Designing a minibinder for a snaclec-like protein

The target is snaclec bitiscetin subunit alpha-like isoform X2, from Diprioninae.

Target sequence: MYSPLAVLPLHLACQLIDADNFTATNVSLVLDRSLVPKVATELPDGYAVFPDIGVAYKVYKNKLLWDKAQKICIADGGYLAVLDSFRKVEVATGLKETSANPYVGFHRIFDSTEWTEMKTGLTAVAIPWRSDSPDSDATRKCVTLWADGSGLYATRCNEVHPFICEVPIFKE

Starting binder, 66 residues: MEEIEIKLDGPYIRTDDVVMVLFRAELNGTYYHGFLELPDDDPDDAFLYLTVDPETGRIVEAEVER

Backbone model:
């Protein structure tokens, strides 16, 4: 039961309370489960649909920090794009501006030895890395799609980048 | 309704002038994950409480308490 109605924009007002109690002002949630696939008419404007791989993508040209980018994808009913195959890398490369290095849906923020994918919040099974990534720089905890489409690149999360959102759809 | 309690003890990312705290949780075989954006001076020992509708898997309420 994971329809688009299961993803709510939950916002709590920040309250500064003298007794060490407070309410969080922002909660951004990505449900783990393969969200119930959407039909194309349920998608926000600007999504390109790829039924053969069961996803729709939208490239956002706005350069944002990783957490802001992720919030937009959640509001669309999805998550930062989990490009977990070279086929998906190829498709996403064809959608983006040539020089862009958009954020995608992997990170190692929980544990520097474990890459997490944003669809499920679990360990990524496959990451189509560029041959020179990841390097030994542990501060690179986020991931971008490299401009030439050669693969994914470990990137610092406090940089501003365009980004790609993914929404699951019915697979052919 | 059911409630999930999640301890917010890290890890953190500082972005802009906020601190992002990631979380993961499981209830009845269903996994939840996401992040909170908190002010710079976040107190220790905070907890996130998620209220979930068990029939739909929807989160219907979220609250942070110390």
């Amino acid at each position: 039961m994971y329809s688009p109605l299961a993803v709510l924009p939950l916002h709590l007002a920040c309250q500064l309370i003298d007794a060490d109690n407070f309410t969080a002002t922002n909660v951004s949630l990505v449900l783990d489960r393969s969200l119930v696939p959407k039909v194309a008419t349920e998608l926000p404007d600007g999504y390109a649909v790829f039924p053969d791989i069961g996803v729709a993508y939208k490239v956002y040209k706005n350069k944002l920090l990783w957490d802001k980018a992720q919030k937009i994808c959640i509001a669309d009913g999805g998550y930062l794009a989990v490009l977990d195959s070279f086929r998906k890398v190829e498709v996403a490369t064809g959608l983006k501006e040539t020089s862009a290095n958009p954020y995608v849906g992997f990170h190692r923020i929980f544990d520097s030895t474990e890459w997490t994918e944003m669809k499920t919040g679990l360990t990524a099974v496959a990451i189509p890395w560029r041959s020179d990534s990841p390097d030994s720089d542990a501060t690179r905890k986020c991931v971008t799609l490299w401009a030439d489409g050669s693969g994914l690149y470990a990137t610092r999360c406090n940089e501003v980048h365009p980004f790609i959102c993914e929404v699951p759809i019915f697979k052919e | 309704m059911e409630e999930i309690e999640i301890k917010l003890d890290g890890p953190y990312i500082r972005t802009d002038d906020v601190v992002m705290v990631l979380f993961r949780a499981e209830l009845n075989g269903t996994y939840y994950h996401g992040f909170l954006e908190l002010p710079d001076d976040d107190p220790d020992d905070a907890f996130l409480y998620l209220t979930v509708d068990p029939e739909t898997g929807r989160i219907v309420e979220a609250e942070v308490e110390r």

The site spans the target's Thr23 to Arg33, helical residues from Trp66 to Ile74, loop residues from His107 to Leu122, and a patch around Leu16. Every structure and outcome here comes from prediction rather than measurement.

Each trial makes two swaps in the current lead, initially the starting binder, which has no reliably predicted binding position. Swaps carry forward only when they improve on that lead.

1. What happens with p.Leu22Lys in strand 3 and p.Pro43Ser in a loop? Result: The modelled interaction gets weaker. The swaps add a charge and free the backbone, but neither design docks convincingly, so contacts cannot explain the loss.

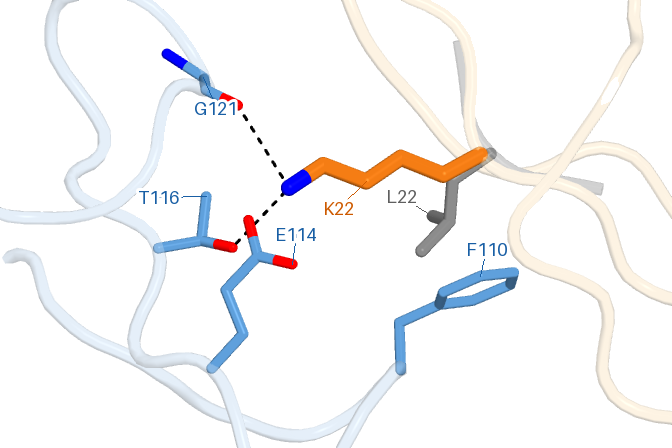
The p.Leu22Lys swap (old side chain gray, new orange) with target Phe110, Glu114 and Thr116 (blue), the old binder overlaid on the new pose. These views use one predicted model apiece and draw its polar contacts as dashes; some don't hold up in repeat predictions, and the text doesn't count them.

2. What about p.Met20Leu and p.Leu22Tyr, both in strand 3? Result: Again the modelled interaction weakens. One side chain becomes branched and the other aromatic, and the binder's placement stays uncertain.

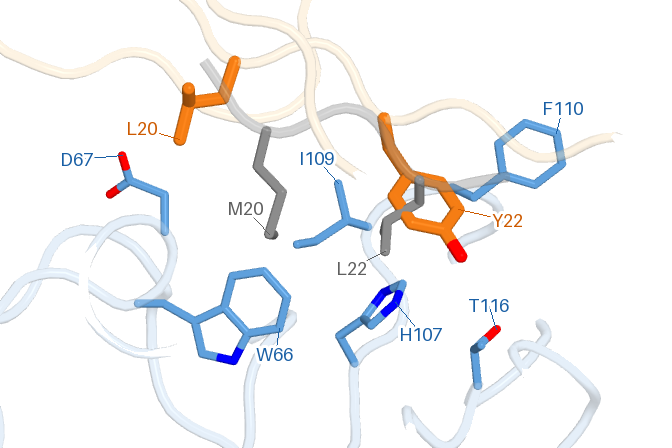
The p.Met20Leu and p.Leu22Tyr swaps with target Trp66, Asp67, His107 and Phe110.

3. How do p.Thr15Asp in strand 2 and p.Tyr32Phe in strand 4 fare? Result: They weaken the modelled interaction. Introducing an acid and removing a ring hydroxyl yields no dependable pose to interpret.

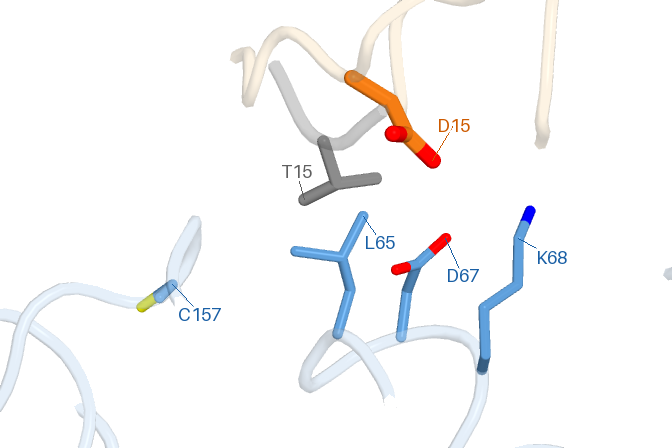
The p.Thr15Asp swap with target Leu65, Asp67 and Lys68.

4. What if strand 3 takes p.Phe23Asp and p.Arg24Met? Result: The modelled interaction is weaker. The strand loses an aromatic ring and becomes more negative, still without trustworthy contacts.

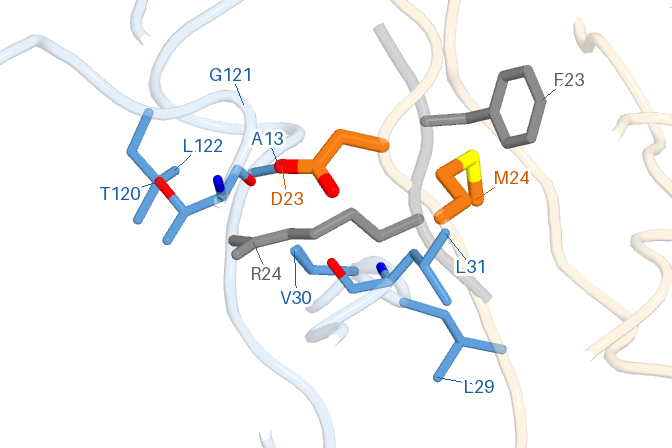
The p.Phe23Asp and p.Arg24Met swaps with target Leu29, Leu31 and Leu122, the old binder overlaid on the new pose.

5. What comes of p.Ile59Lys in a loop and p.Glu65Asn in strand 6? Result: A weaker modelled interaction follows. Both make the binder more positive, but where it sits remains unresolved.

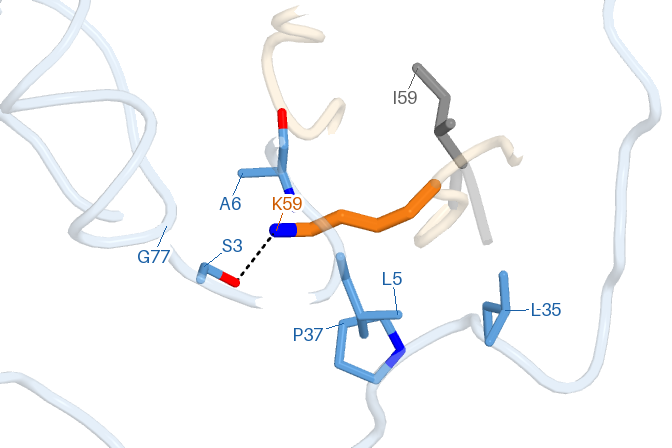
The p.Ile59Lys swap with target Leu5, Leu35 and Pro37, the old binder overlaid on the new pose.

6. What do p.Phe35Met in strand 4 and p.Arg58Glu in a loop do? Result: The modelled interaction is essentially unchanged. A rigid ring becomes a flexible chain and a charge reverses, without settling the pose.

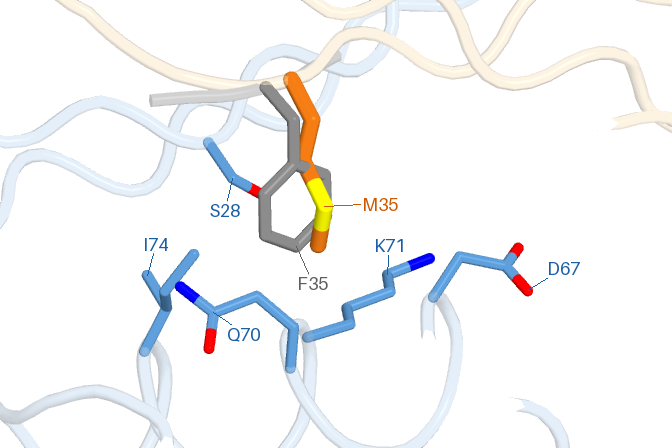
The p.Phe35Met swap with target Gln70, Lys71 and Ile74.

7. What if p.Phe35Met comes with p.Thr15Ser in strand 2? Result: The modelled interaction gets stronger, and this becomes the current lead. A credible pose appears, with binder Ser15 hydrogen-bonding to target Lys68. Binder Met35 forms a backbone-to-backbone hydrogen bond with target Ser28 and rests against the target's Gln70, Lys71 and Ile74. Its flexibility may suit that helix, though the previous trial shows that Met35 does not guarantee a gain.

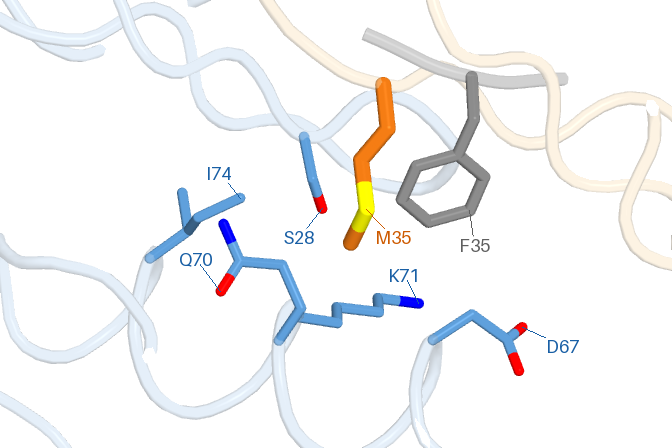
The p.Phe35Met swap with target Ser28, Gln70, Lys71 and Ile74.

8. How about p.Leu22Arg in strand 3 with p.Tyr31Met in strand 4? Result: The modelled interaction gets much weaker, and the pose becomes uncertain. Binder Leu22 previously lay against target Ile109 and Phe110, and binder Tyr31 against target Leu122. A charge plausibly suits that hydrophobic patch poorly, but either swap could be responsible.

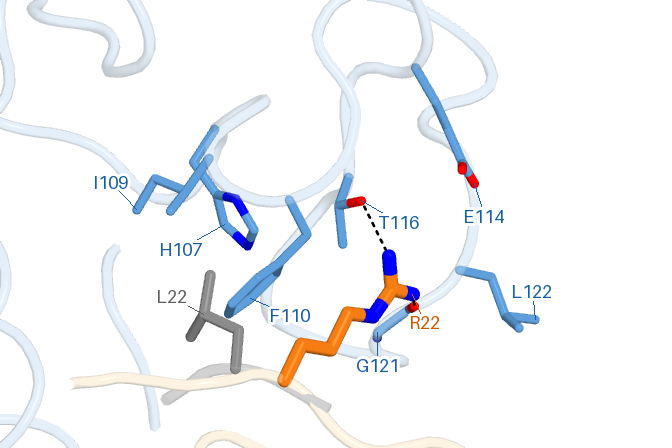
The p.Leu22Arg swap with target His107, Ile109 and Phe110.

9. What follows from p.Arg24Tyr in strand 3 and p.Val64Tyr in strand 6? Result: The modelled interaction weakens sharply, leaving no reliable pose. In the current lead, Arg24 lies against target Phe110 and forms a salt bridge with target Glu114, while binder Val64 meets target Leu12. Tyrosine cannot supply that bridge, which may contribute.

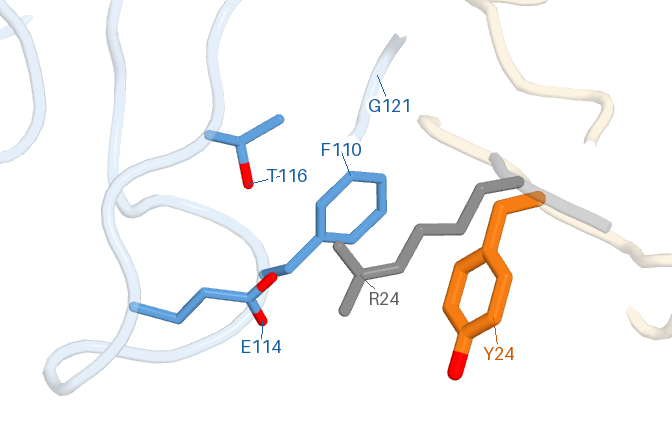
The p.Arg24Tyr swap with target Phe110 and Glu114, the variant overlaid on the earlier pose.

10. What about p.Gly10Lys in a loop and p.Glu65Arg in strand 6? Result: The modelled interaction strengthens, and both swaps stay. Binder position 10 makes no lasting contact before or after, and position 65 loses a faint touch on target His11. The benefit may be indirect: as the pose shifts, binder Ser15 gains a hydrogen bond to target Asp67, and binder Leu22 reaches target Trp66 and His107.

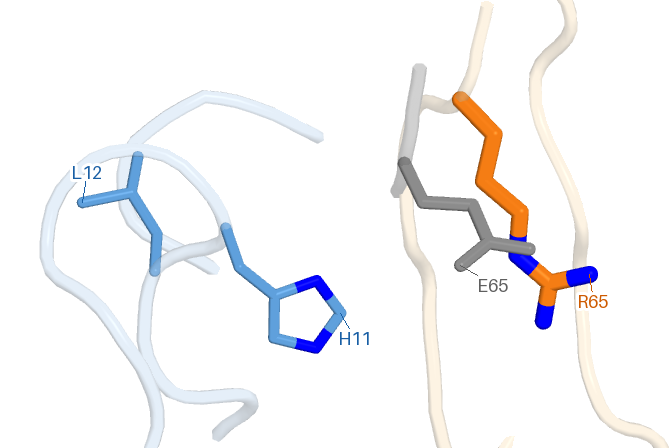
The p.Glu65Arg swap with target His11 and Leu12.

11. How does the binder respond to p.Phe23Asn in strand 3 and p.Tyr31Met in strand 4? Result: The modelled interaction is far weaker, with no convincing placement. Binder Phe23 had covered target Val27 and Leu29, and binder Tyr31 target Leu122. Removing both rings probably costs hydrophobic packing.

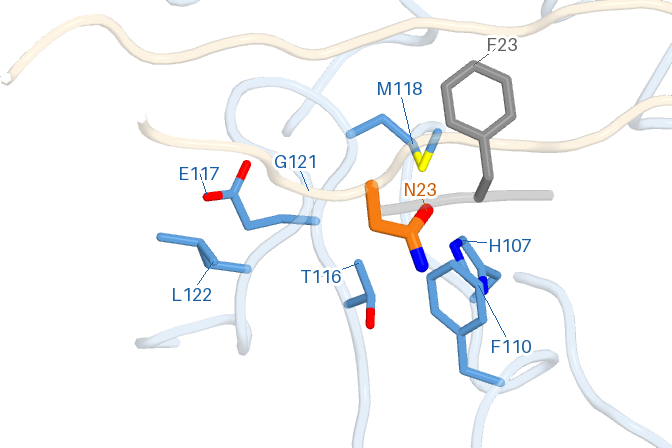
The p.Phe23Asn swap with target His107, Phe110 and Met118, the variant overlaid on the earlier pose.

12. What of p.Tyr31Leu in strand 4 and p.Glu61Ala in strand 6? Result: The modelled interaction gets weaker. Binder Leu31 retains target Leu122 and adds Gly121, while binder position 61 still lacks steady contact. However, the pose shifts, separating binder Leu22, His33 and Met35 from target Trp66, Met118 and Asp67, respectively. Those losses may outweigh the local gain.

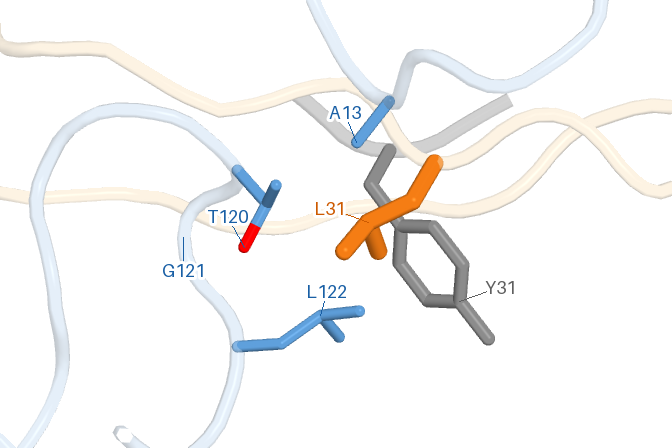
The p.Tyr31Leu swap with target Thr120, Gly121 and Leu122.

13. What happens with p.Tyr12Trp in strand 2 and p.Pro39Leu in a loop? Result: A stronger modelled interaction makes this the current lead. Binder position 12 remains without steady contact, but Leu39, unlike the proline, nestles against target Ala24, a possible source of the gain. The pose also moves, bringing binder Lys10, Tyr31 and Ile59 against target Phe110, Arg33 and Val30, respectively. Meanwhile, binder Phe23 leaves target Val27 and Leu29, and binder His33 loses its backbone hydrogen bond with target Val30.

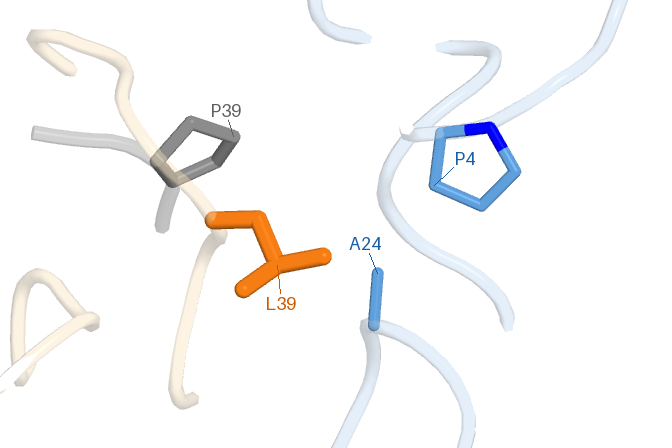
The p.Pro39Leu swap with target Pro4 and Ala24, the old binder overlaid on the new pose.

14. How do p.Val18His in strand 3 and p.Arg58Glu in a loop fare? Result: They make the modelled interaction weaker. Binder Val18 grazes target Asp67 and Lys68, whereas His18 grazes only the latter; binder Glu58 newly brushes target Arg33. In the shifted pose, some packing appears, including binder Ile13 on target Trp66, and some disappears, including binder Met20 on the same residue. No single cause stands out.

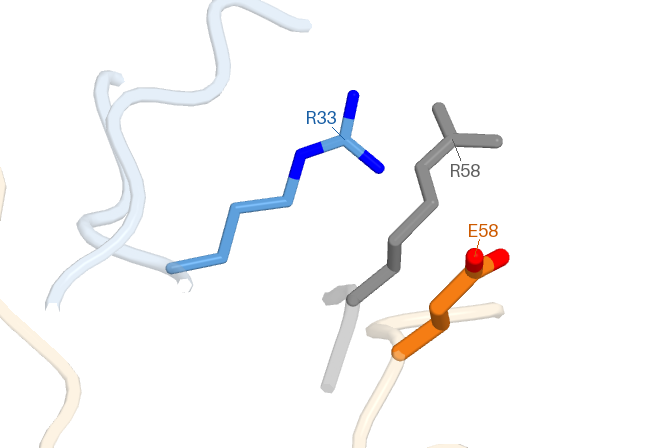
The p.Arg58Glu swap with target Arg33, the old binder overlaid on the new pose.

15. What about p.Leu22Ala in strand 3 with p.Tyr31His in strand 4? Result: The modelled interaction weakens greatly, and docking becomes unreliable. Binder Leu22 had contacted target His107, Ile109 and Phe110, and binder Tyr31 target Arg33 and Leu122. The smaller replacements probably cover these surfaces less well.

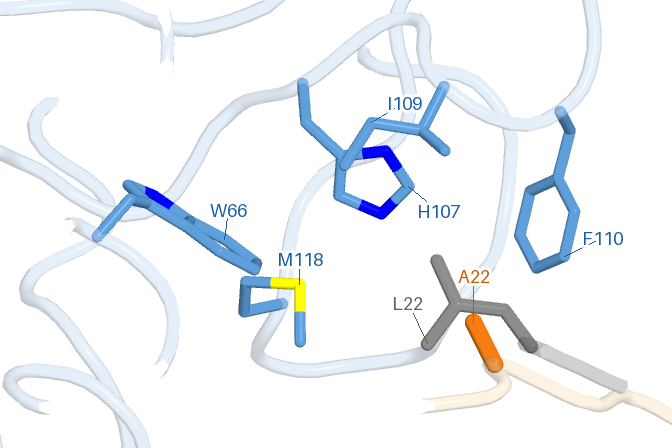
The p.Leu22Ala swap with target Trp66, His107, Ile109 and Phe110.

16. What if strand 4 takes p.Glu37Arg and p.Leu38Phe? Result: The modelled interaction gets much weaker, with no dependable pose. Binder Glu37, although near target Asp67, had formed salt bridges with target Lys68 and Lys71, while binder Leu38 only skimmed target Ala24. Facing those lysines with a positive charge is the likelier problem, though the swaps are not separated.

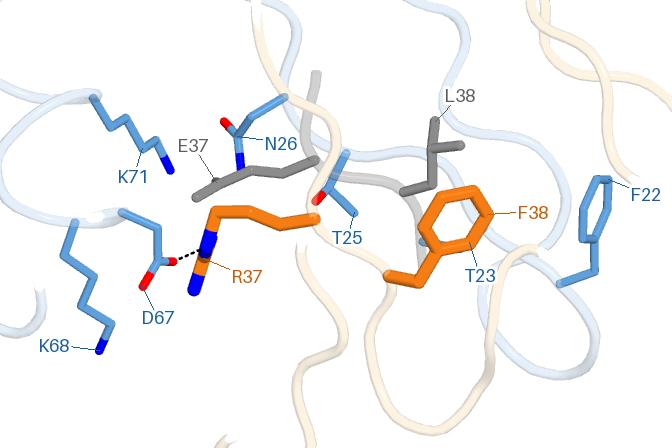
The p.Glu37Arg and p.Leu38Phe swaps with target Thr25, Asp67, Lys68 and Lys71.

17. What comes of p.Met35Ile in strand 4 and p.Glu63Arg in strand 6? Result: A far weaker modelled interaction follows, and the placement is uncertain. Binder Met35 had lain along target Asp67, Gln70 and Lys71, while binder Glu63 scarcely reached target Cys14. Branched isoleucine may fit the helix less well, though the charge reversal could also matter.

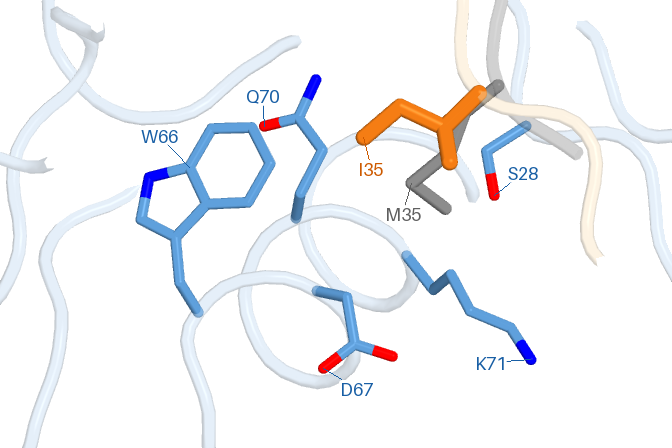
The p.Met35Ile swap with target Asp67, Gln70 and Lys71.

18. What do the loop swaps p.Pro11Gly and p.Arg58Glu do? Result: The modelled interaction gets much stronger, and both are kept. Where binder Pro11 pressed against target Phe110, glycine only grazes that residue and Ile109; binder Glu58 newly brushes target Arg33. The pose shifts, bringing binder Phe23, Met35 and Ile59 onto target Leu29, Ile74 and Leu31, respectively, while binder Lys10, Tyr31 and Ile59 leave target Phe110, Arg33 and Val30. Glycine's flexibility may let the sheet seat better, since earlier pairs containing p.Arg58Glu bring no gain, but neither swap is tested alone.

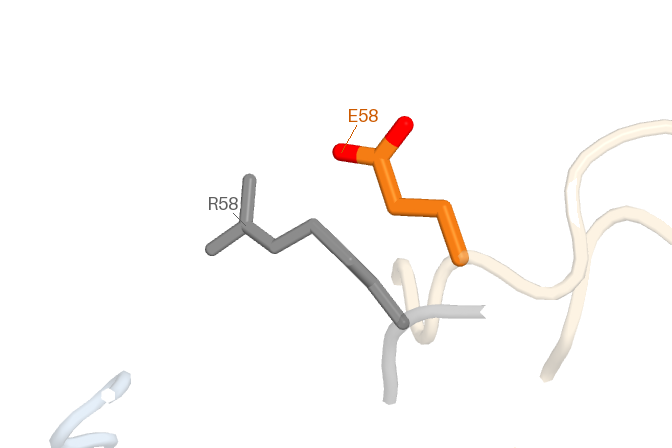
The p.Arg58Glu swap, the old binder overlaid on the new pose, with no target residue near enough to draw.

The best design comes from trial 18, with a confidently predicted interface and a far stronger modelled interaction than the start. It carries p.Gly10Lys, p.Pro11Gly, p.Tyr12Trp, p.Thr15Ser, p.Phe35Met, p.Pro39Leu, p.Arg58Glu and p.Glu65Arg.

Final binder: MEEIEIKLDKGWIRSDDVVMVLFRAELNGTYYHGMLELLDDDPDDAFLYLTVDPETGEIVEAEVRR

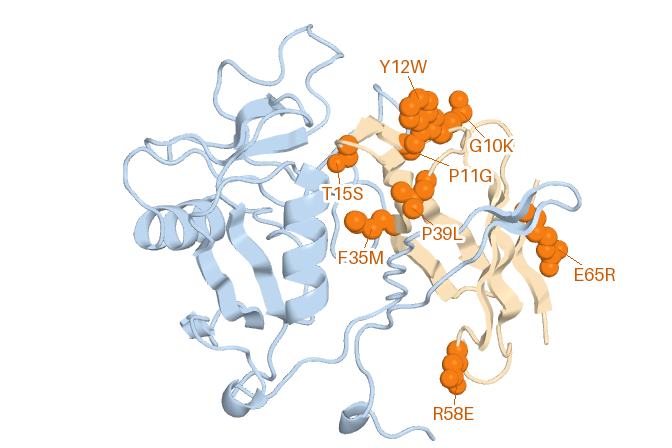
The final complex, target pale blue and binder pale orange, with side chains that differ from the start as orange spheres.

What, then, does this target want? The predictions favor hydrophobic packing centered on binder strands 3 and 4. Binder Leu22 meets target Trp66, His107, Ile109 and Phe110, supported by binder Ile13 and Met20, and flexible Met35 follows the target's helix. Binder Phe23, Leu36 and Ile59 together cover target Val27, Leu29 and Leu31. At the edges, binder Tyr31 rests on target Leu122, and binder Leu39 on target Thr25 and Asn26.

Around that core, the predictions favor matched polar partners: binder Arg24 for target Glu114, binder Glu37 for target Lys68 and Lys71, the small hydroxyl of binder Ser15 for target Asp67, and binder His33 for the backbone of target Lys119. With the caution that every swap comes paired, they disfavor charged, tiny or bulky aromatic residues at binder position 22, polar residues at 23, replacing Tyr31, isoleucine at 35, and giving up the positive charge at 24 or the negative charge at 37.